# Designing a minibinder against a Williamsia cyclophilin-like domain

The target is a cyclophilin-like domain-containing protein from Williamsia, and the sequence here may be just one domain of it. The site is a patch of loops, strands and a short helical stretch, mixing aromatic, aliphatic and acidic side chains.

Target sequence: MRINGSATLLLAVLAVGACASGTGSEVTQPEPTSPTTSTPTAGGPRACAGSETSTPIRIRFGGTMLTGSLDTSPAARALRDRLPITVAATDYGGVEKTAEIPALPMVDMPAGADPEPGTLGYYAPDRVLVFYYGDVGYFPGIAALGRFTDTDGVVATATGAVTVTVELDC

Starting binder: DLEKLKKSRGKNPHGGRMIQYLKLEFFKYKEKGNIEKMKEVLEEMKESIEYLKQEEGEDDEIYQHSKKIYKELYEEYEKEIKKQ

Computed backbone of the complex, before any changes:
């Protein structure tokens, strides 16, 4: 049985060998221009400077705003650096809502976790951001990233695909 | 609900998330005394574990953990059969 690891991968490669005659003869890669001067934007004087222990976030879950926080783990910091994000979440198993995201780095993360309801997590094998509202038990590949508060239980009761926006709460 | 889990299988048919939720469904049916559904859950879990073995190999951590879960649940199932 074939893994569809994509024959695909294959081509990329070769076509390149087709020698890019248009690529000019030089192998000199242009040095990436140093980051163009970004004047540090002192925009709001109290722009969201994360705490050393947590980063407040807000989560628009459909029509409802939830509050939460990210911890300081490596994967949580990587997510923080991408905010704001907008994703589509769907129910899985009656215990969580999941949304696909670009992979988070897992270096220095624990092998797994046992998330409680109200955990904002990441399941690395499937590359999904997870809003846990039921108890799932310990499983390898789960990374806990933080927490959310859902007073009205809208994460559990939402049906269908839900648009979710996560952003810094400052 | 086992039927919702089967429908969601198309996106991640045999991943670790499926195994986590089959375990939850198993104990739900055990509490209701539904032996037939407990067996159906075990059969689905066995399929998912076999797929993990084929795709990830025998040394895969999720595969190894999942086999342990299956063994524990099968033992619970046998206890329930003996009550009948």

Everything said here about structure and binding comes from computation, not measurement.

The binder has 84 residues in four helices, so higher numbers belong to the target and lower ones to the binder unless marked. Binder helix 2 lies across target Y92, V95, E96 and F139, while helix 4 meets Y138, F139 and P140. Each mutant is compared with its parent, the best design so far.

## Q20K

Q20, in helix 2, rests against target F139. Think of Q20K as a predicted downgrade to binding. The mutant has no reliable modelled pose, so its contacts are unknown. A charge may be unwelcome beside that aromatic ring.

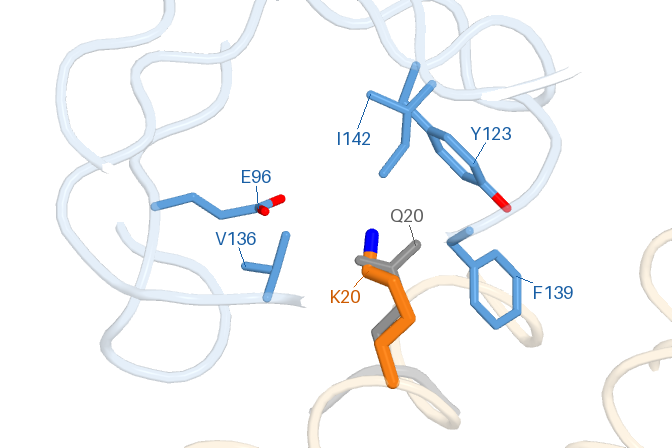
Q20K near target V136, F139 and I142, with the old side chain gray, the new one orange and target residues blue. Each close-up shows one of several predicted models, with close polar atoms joined by dashes; only those that persist from model to model count as bonds in the text.

## N12D

N12, in the loop after helix 1, hydrogen-bonds to target D126. With N12D introduced, predicted affinity rises sharply, and this mutant becomes the parent.

D12 hydrogen-bonds to Y92 and lies against it. K11 also reaches Y92, P13 touches D126, and H14 makes a backbone hydrogen bond with D126, though H65 loses F139. A better-seated loop probably outweighs the repulsion between D12 and nearby D126.

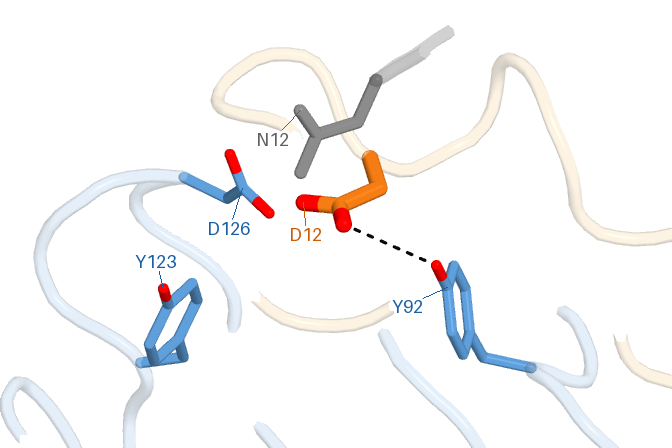
N12D with target Y92, Y123 and D126.

## E56Y

E56, in helix 3, has no lasting target contact. For E56Y, predicted affinity worsens. The tyrosine finds no partner either. I19 and H65 gain contacts around F139, which leaves the decline unexplained.

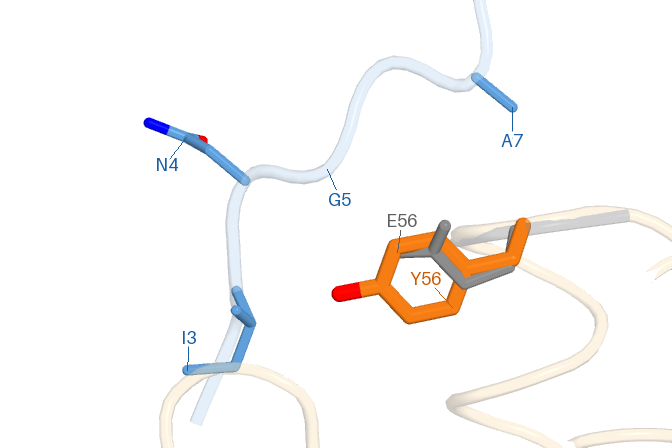
E56Y with target I3, N4, G5 and A7, the old binder overlaid on the new pose.

## G10P

G10 ends helix 1 without engaging the target. The G10P mutant is predicted to bind less strongly than the parent. Proline also stays clear of the target, while H65 and I69 gain F139. Its rigid backbone may suit the turn into the loop poorly.

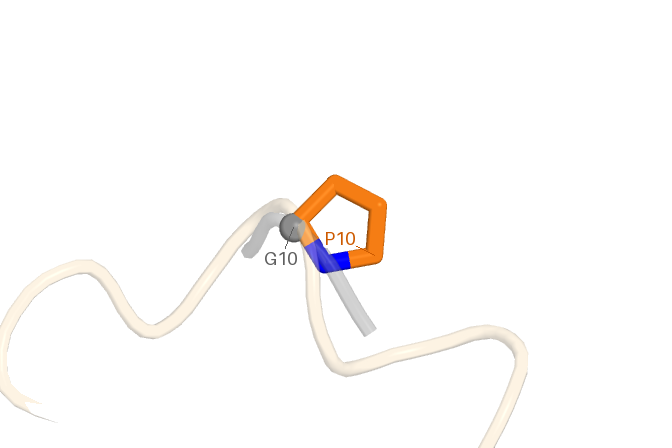
G10P, with no target residue close enough to draw.

## E55D

E55, in helix 3, makes no steady contact. Count E55D as a large downgrade in predicted binding. No contacts change to explain it, although aspartate is generally a poorer helix former than glutamate.

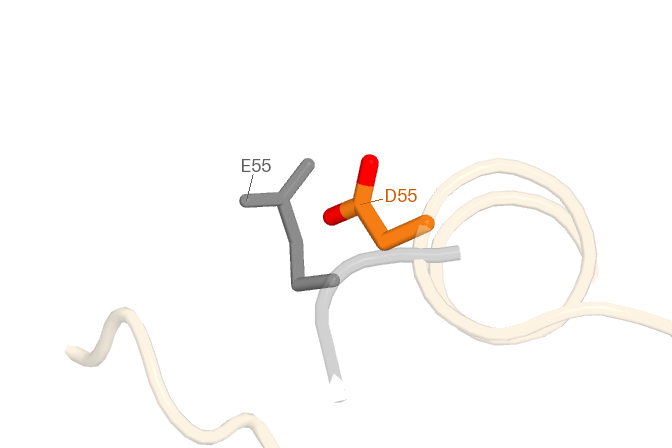
E55D, with no target residue within drawing range.

## L24R

L24, in helix 2, sits against target V136. With L24R, modelled affinity falls. Arginine forms a salt bridge with D135 and hydrogen-bonds to its backbone, but gives up V136. An exposed ion pair apparently does not repay the lost hydrophobic contact.

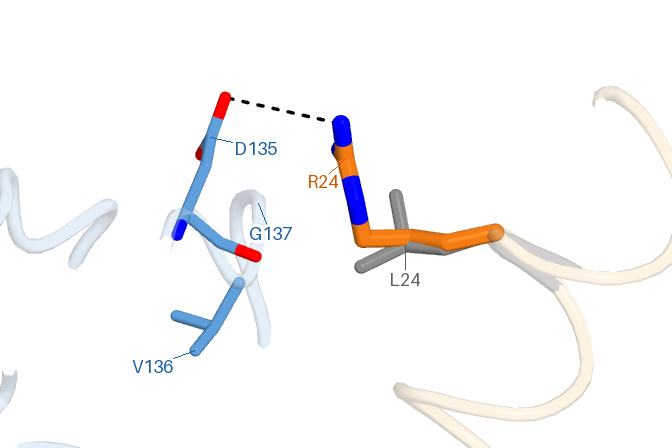
L24R with target D135, V136 and G137, the old binder overlaid on the new pose.

## K11F/D12E/M18R/Y21N

In the parent, K11 hydrogen-bonds to the D91 backbone, and all four residues engage Y92. Y21 also touches V95 and V136 and hydrogen-bonds to E96. For this set, predicted affinity worsens.

The pose shifts: F11 grazes E100, E12 disengages, R18 only brushes Y92, and N21 keeps Y92 alone. The thinner grip on this region is a plausible cause, but no single replacement can be blamed.

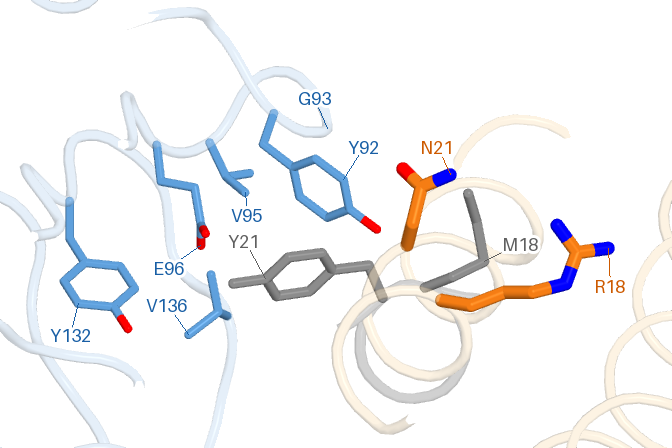
Y21N and M18R with target Y92, V95, E96 and V136.

## D12S/R17Q/M18L/Q20E

D12 and the M18 backbone hydrogen-bond to Y92, R17 forms salt bridges with E96 and D126, and Q20 touches F139. This mutant is expected to bind far less strongly than the parent, and no dependable pose emerges. Removing arginine and adding glutamate beside an acidic surface may contribute.

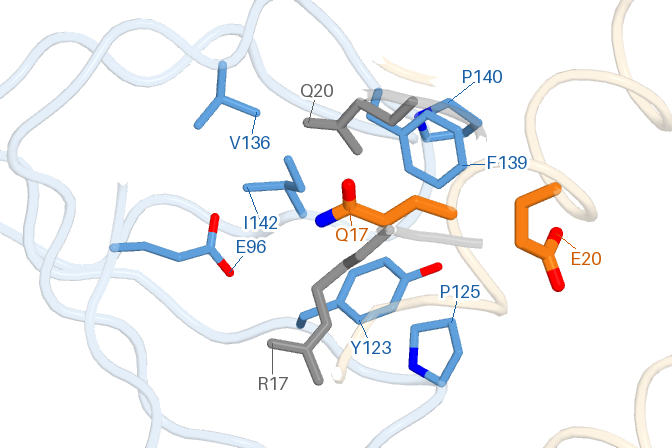
R17Q and Q20E with target E96, Y123, V136 and F139.

## D1Y

D1, at the binder's N-terminus, just grazes G93. Think of D1Y as a major predicted downgrade. Tyrosine makes no lasting contact, while Y21 gains G93 and helix 4 gains F139. These changes don't account for so large a drop.

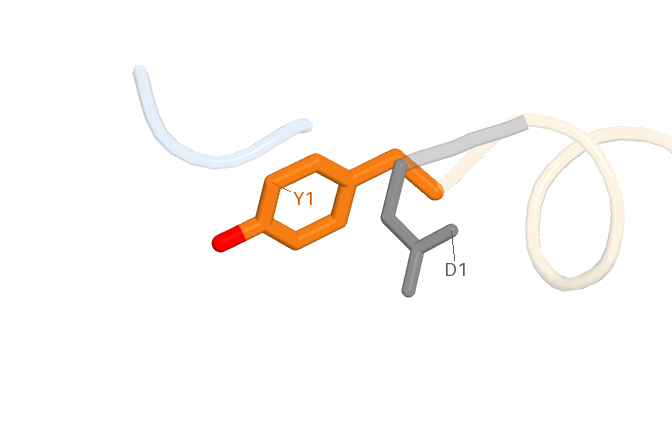
D1Y with the old binder overlaid on the new pose and no target residue close enough to draw.

## D1P/L5F/M18K/L24I

D1 and L5 sit by G93, the M18 backbone bonds to Y92, and L24 touches V136. With these replacements, computed affinity falls.

In a shifted pose, P1 is free, F5 meets Y92, K18 keeps the backbone bond and I24 moves to V95. R17 loses its salt bridge to E96 and Y21 its hydrogen bond to that residue, which may be the cost.

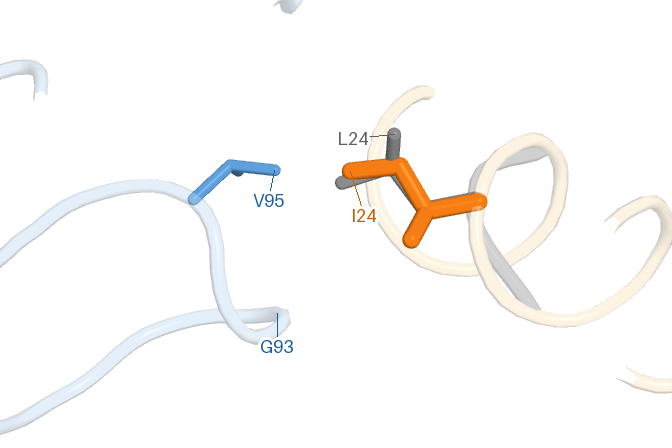
L24I with target G93 and V95, the old binder overlaid on the new pose.

## L5V/S8T/Y21F/L24P

L5 and S8, in helix 1, meet the Y92–G93 loop, Y21 bonds to E96, and L24 touches V136. Predicted affinity worsens greatly, with no trustworthy pose. Proline could disrupt helix 2, and phenylalanine lacks the hydroxyl for E96, but their effects can't be separated.

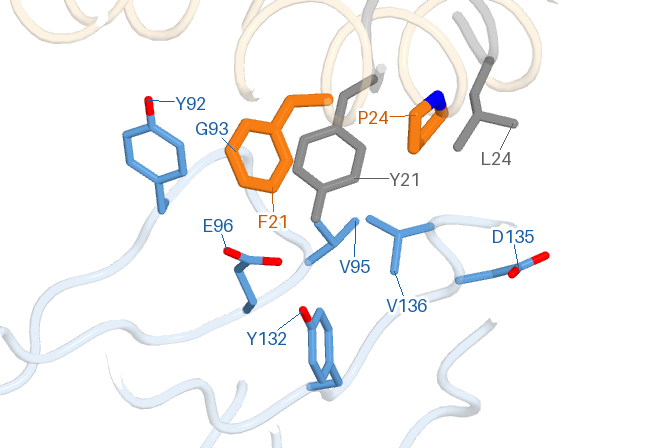
Y21F and L24P with target Y92, V95, E96 and V136.

## P13R/Y21F/L52K/I62A

P13 touches D126, Y21 spans Y92 to E96, and I62 in helix 4 meets F139. L52, in helix 3, is off the interface. This mutant is predicted to bind much less strongly than the parent and cannot be placed reliably. Lost interface contacts or a destabilized helical bundle could be responsible.

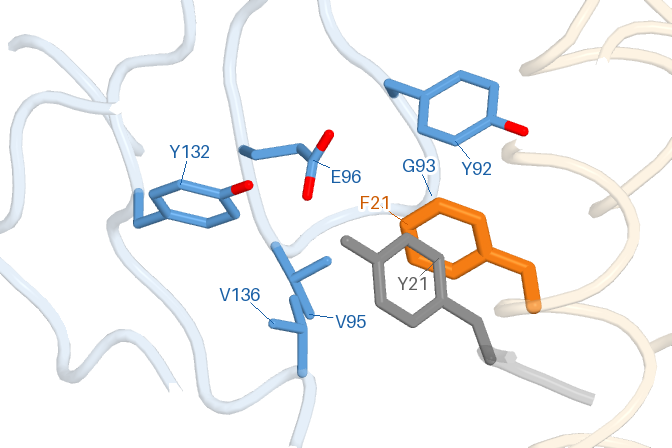
Y21F with target Y92, V95, E96 and V136.

## K4R/Q20I/F27K/E56Y

K4 touches G93 and Q20 touches F139, while F27 and E56 have no steady target partners. Think of this set as a large upgrade to predicted binding. It becomes the parent, keeping N12D.

Of the new residues, only I20 contacts the target, bridging V136 and F139. I19 gains F139 and K23 hydrogen-bonds to the V136 backbone, while a few contacts from S8, P13 and R17 go. Isoleucine suits this hydrophobic patch, but it is never tested alone, so the credit stays with the set. E56Y comes along despite faring worse by itself.

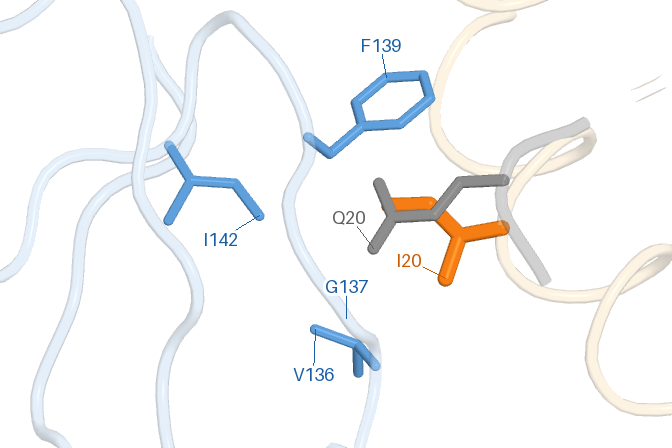
Q20I with target V136, G137, F139 and I142.

## H14Y/S48V/Y63T/I81V

H14, in the loop, hydrogen-bonds to Y123, rests on P125 and makes a backbone bond with D126. The other positions, in helices 3 and 4, are off the interface. With these replacements, predicted affinity falls steeply.

None of the new residues holds the target, and S8, K11 and D12 lose their side-on contact with Y92. Tyrosine may fit the loop badly, though the other replacements could matter too.

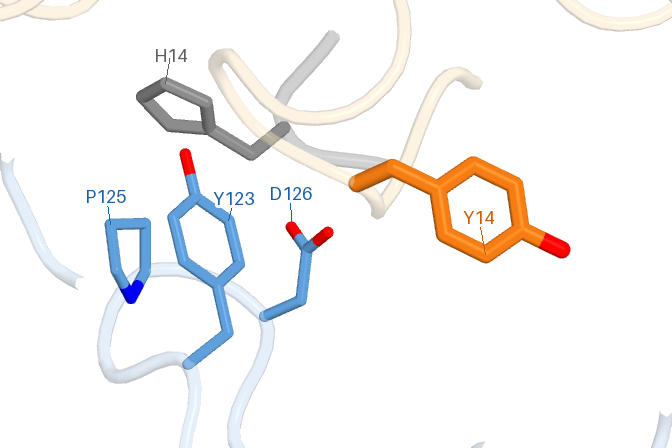
H14Y with target Y123, P125 and D126.

## H14N

Here H14, with its contacts to Y123, P125 and D126, is changed alone. Predicted affinity worsens greatly. Asparagine keeps only P125, and K11 and D12 again release Y92. Histidine's size and bonding geometry seem to position the whole loop.

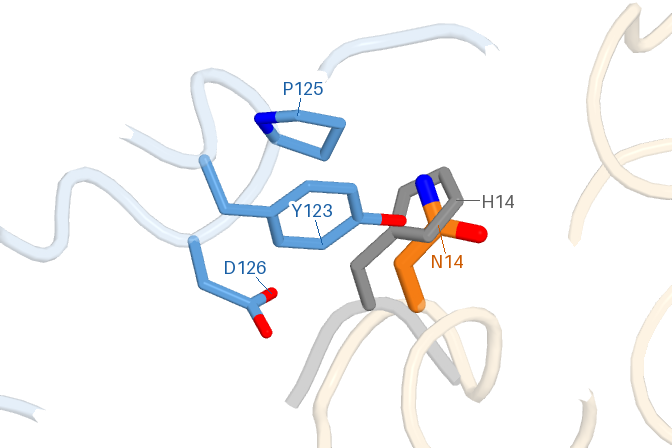
H14N with target Y123, P125 and D126.

## Y21T

Y21, in helix 2, touches Y92, G93 and V95 and hydrogen-bonds to E96. The Y21T mutant is modelled to bind less strongly than the parent. Threonine keeps Y92 and G93 but appears too short for V95 and E96, and new contacts from P13, R17 and M18 don't compensate.

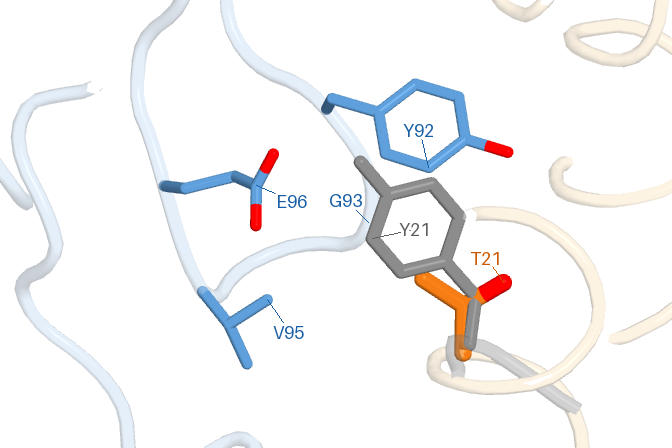
Y21T with target Y92, G93, V95 and E96.

## D12E

D12 lies against Y92, close to the like-charged D126. Consider D12E a large predicted downgrade. Glutamate makes no stable contact, and S8 and K11 slip off Y92 too. The charge is unchanged, so the extra length probably upsets the loop.

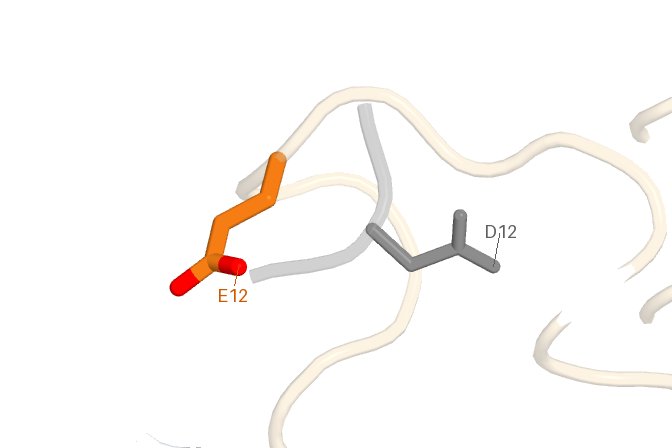
D12E with the old binder overlaid on the new pose and no target residue within drawing range.

## L24G

In this parent, L24 rests on V95. With L24G, computed affinity falls sharply. That contact disappears, along with the K23 bond to V136. Glycine removes hydrophobic surface and probably loosens helix 2.

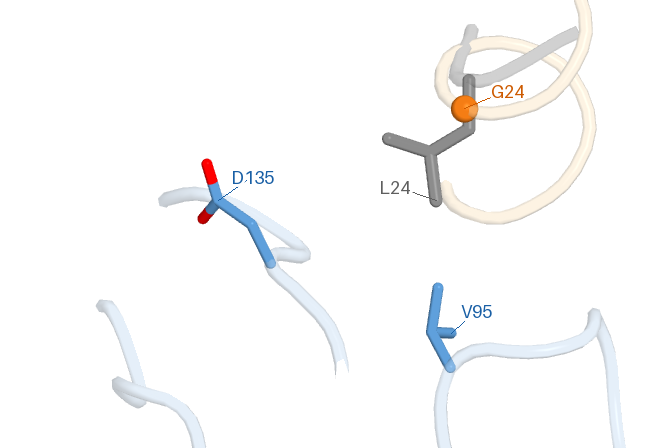
L24G with target V95 and D135.

## The best design

The best design is K4R/N12D/Q20I/F27K/E56Y. It has a confidently modelled interface and is predicted to bind far better than the start.

Final binder: DLERLKKSRGKDPHGGRMIIYLKLEFKKYKEKGNIEKMKEVLEEMKESIEYLKQEYGEDDEIYQHSKKIYKELYEEYEKEIKKQ

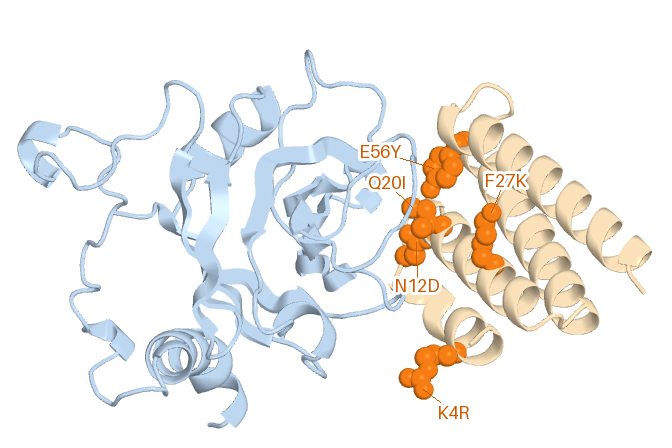
The final complex, with the target pale blue, the binder pale orange and the changed side chains as orange spheres.

## What this target wants

In the binder's loop, the predictions favor a short aspartate at 12 beside target Y92 and histidine at 14 against Y123, P125 and D126. On helix 2, they favor tyrosine at 21 to span Y92, V95 and E96, and leucine at 24 by the target's valines. Isoleucine at 20, against V136 and F139, and arginine at 17, paired with D126, also feature, though neither is tested alone. I62, H65 and I69 complete the cover over Y138 to P140.

The predictions argue against lengthening residue 12, swapping out H14, shrinking 21 or 24, and putting a positive charge at 20 or 24. Positions with little or no target contact, such as 1, 10 and 55, also need care, since replacements there lower predicted affinity too.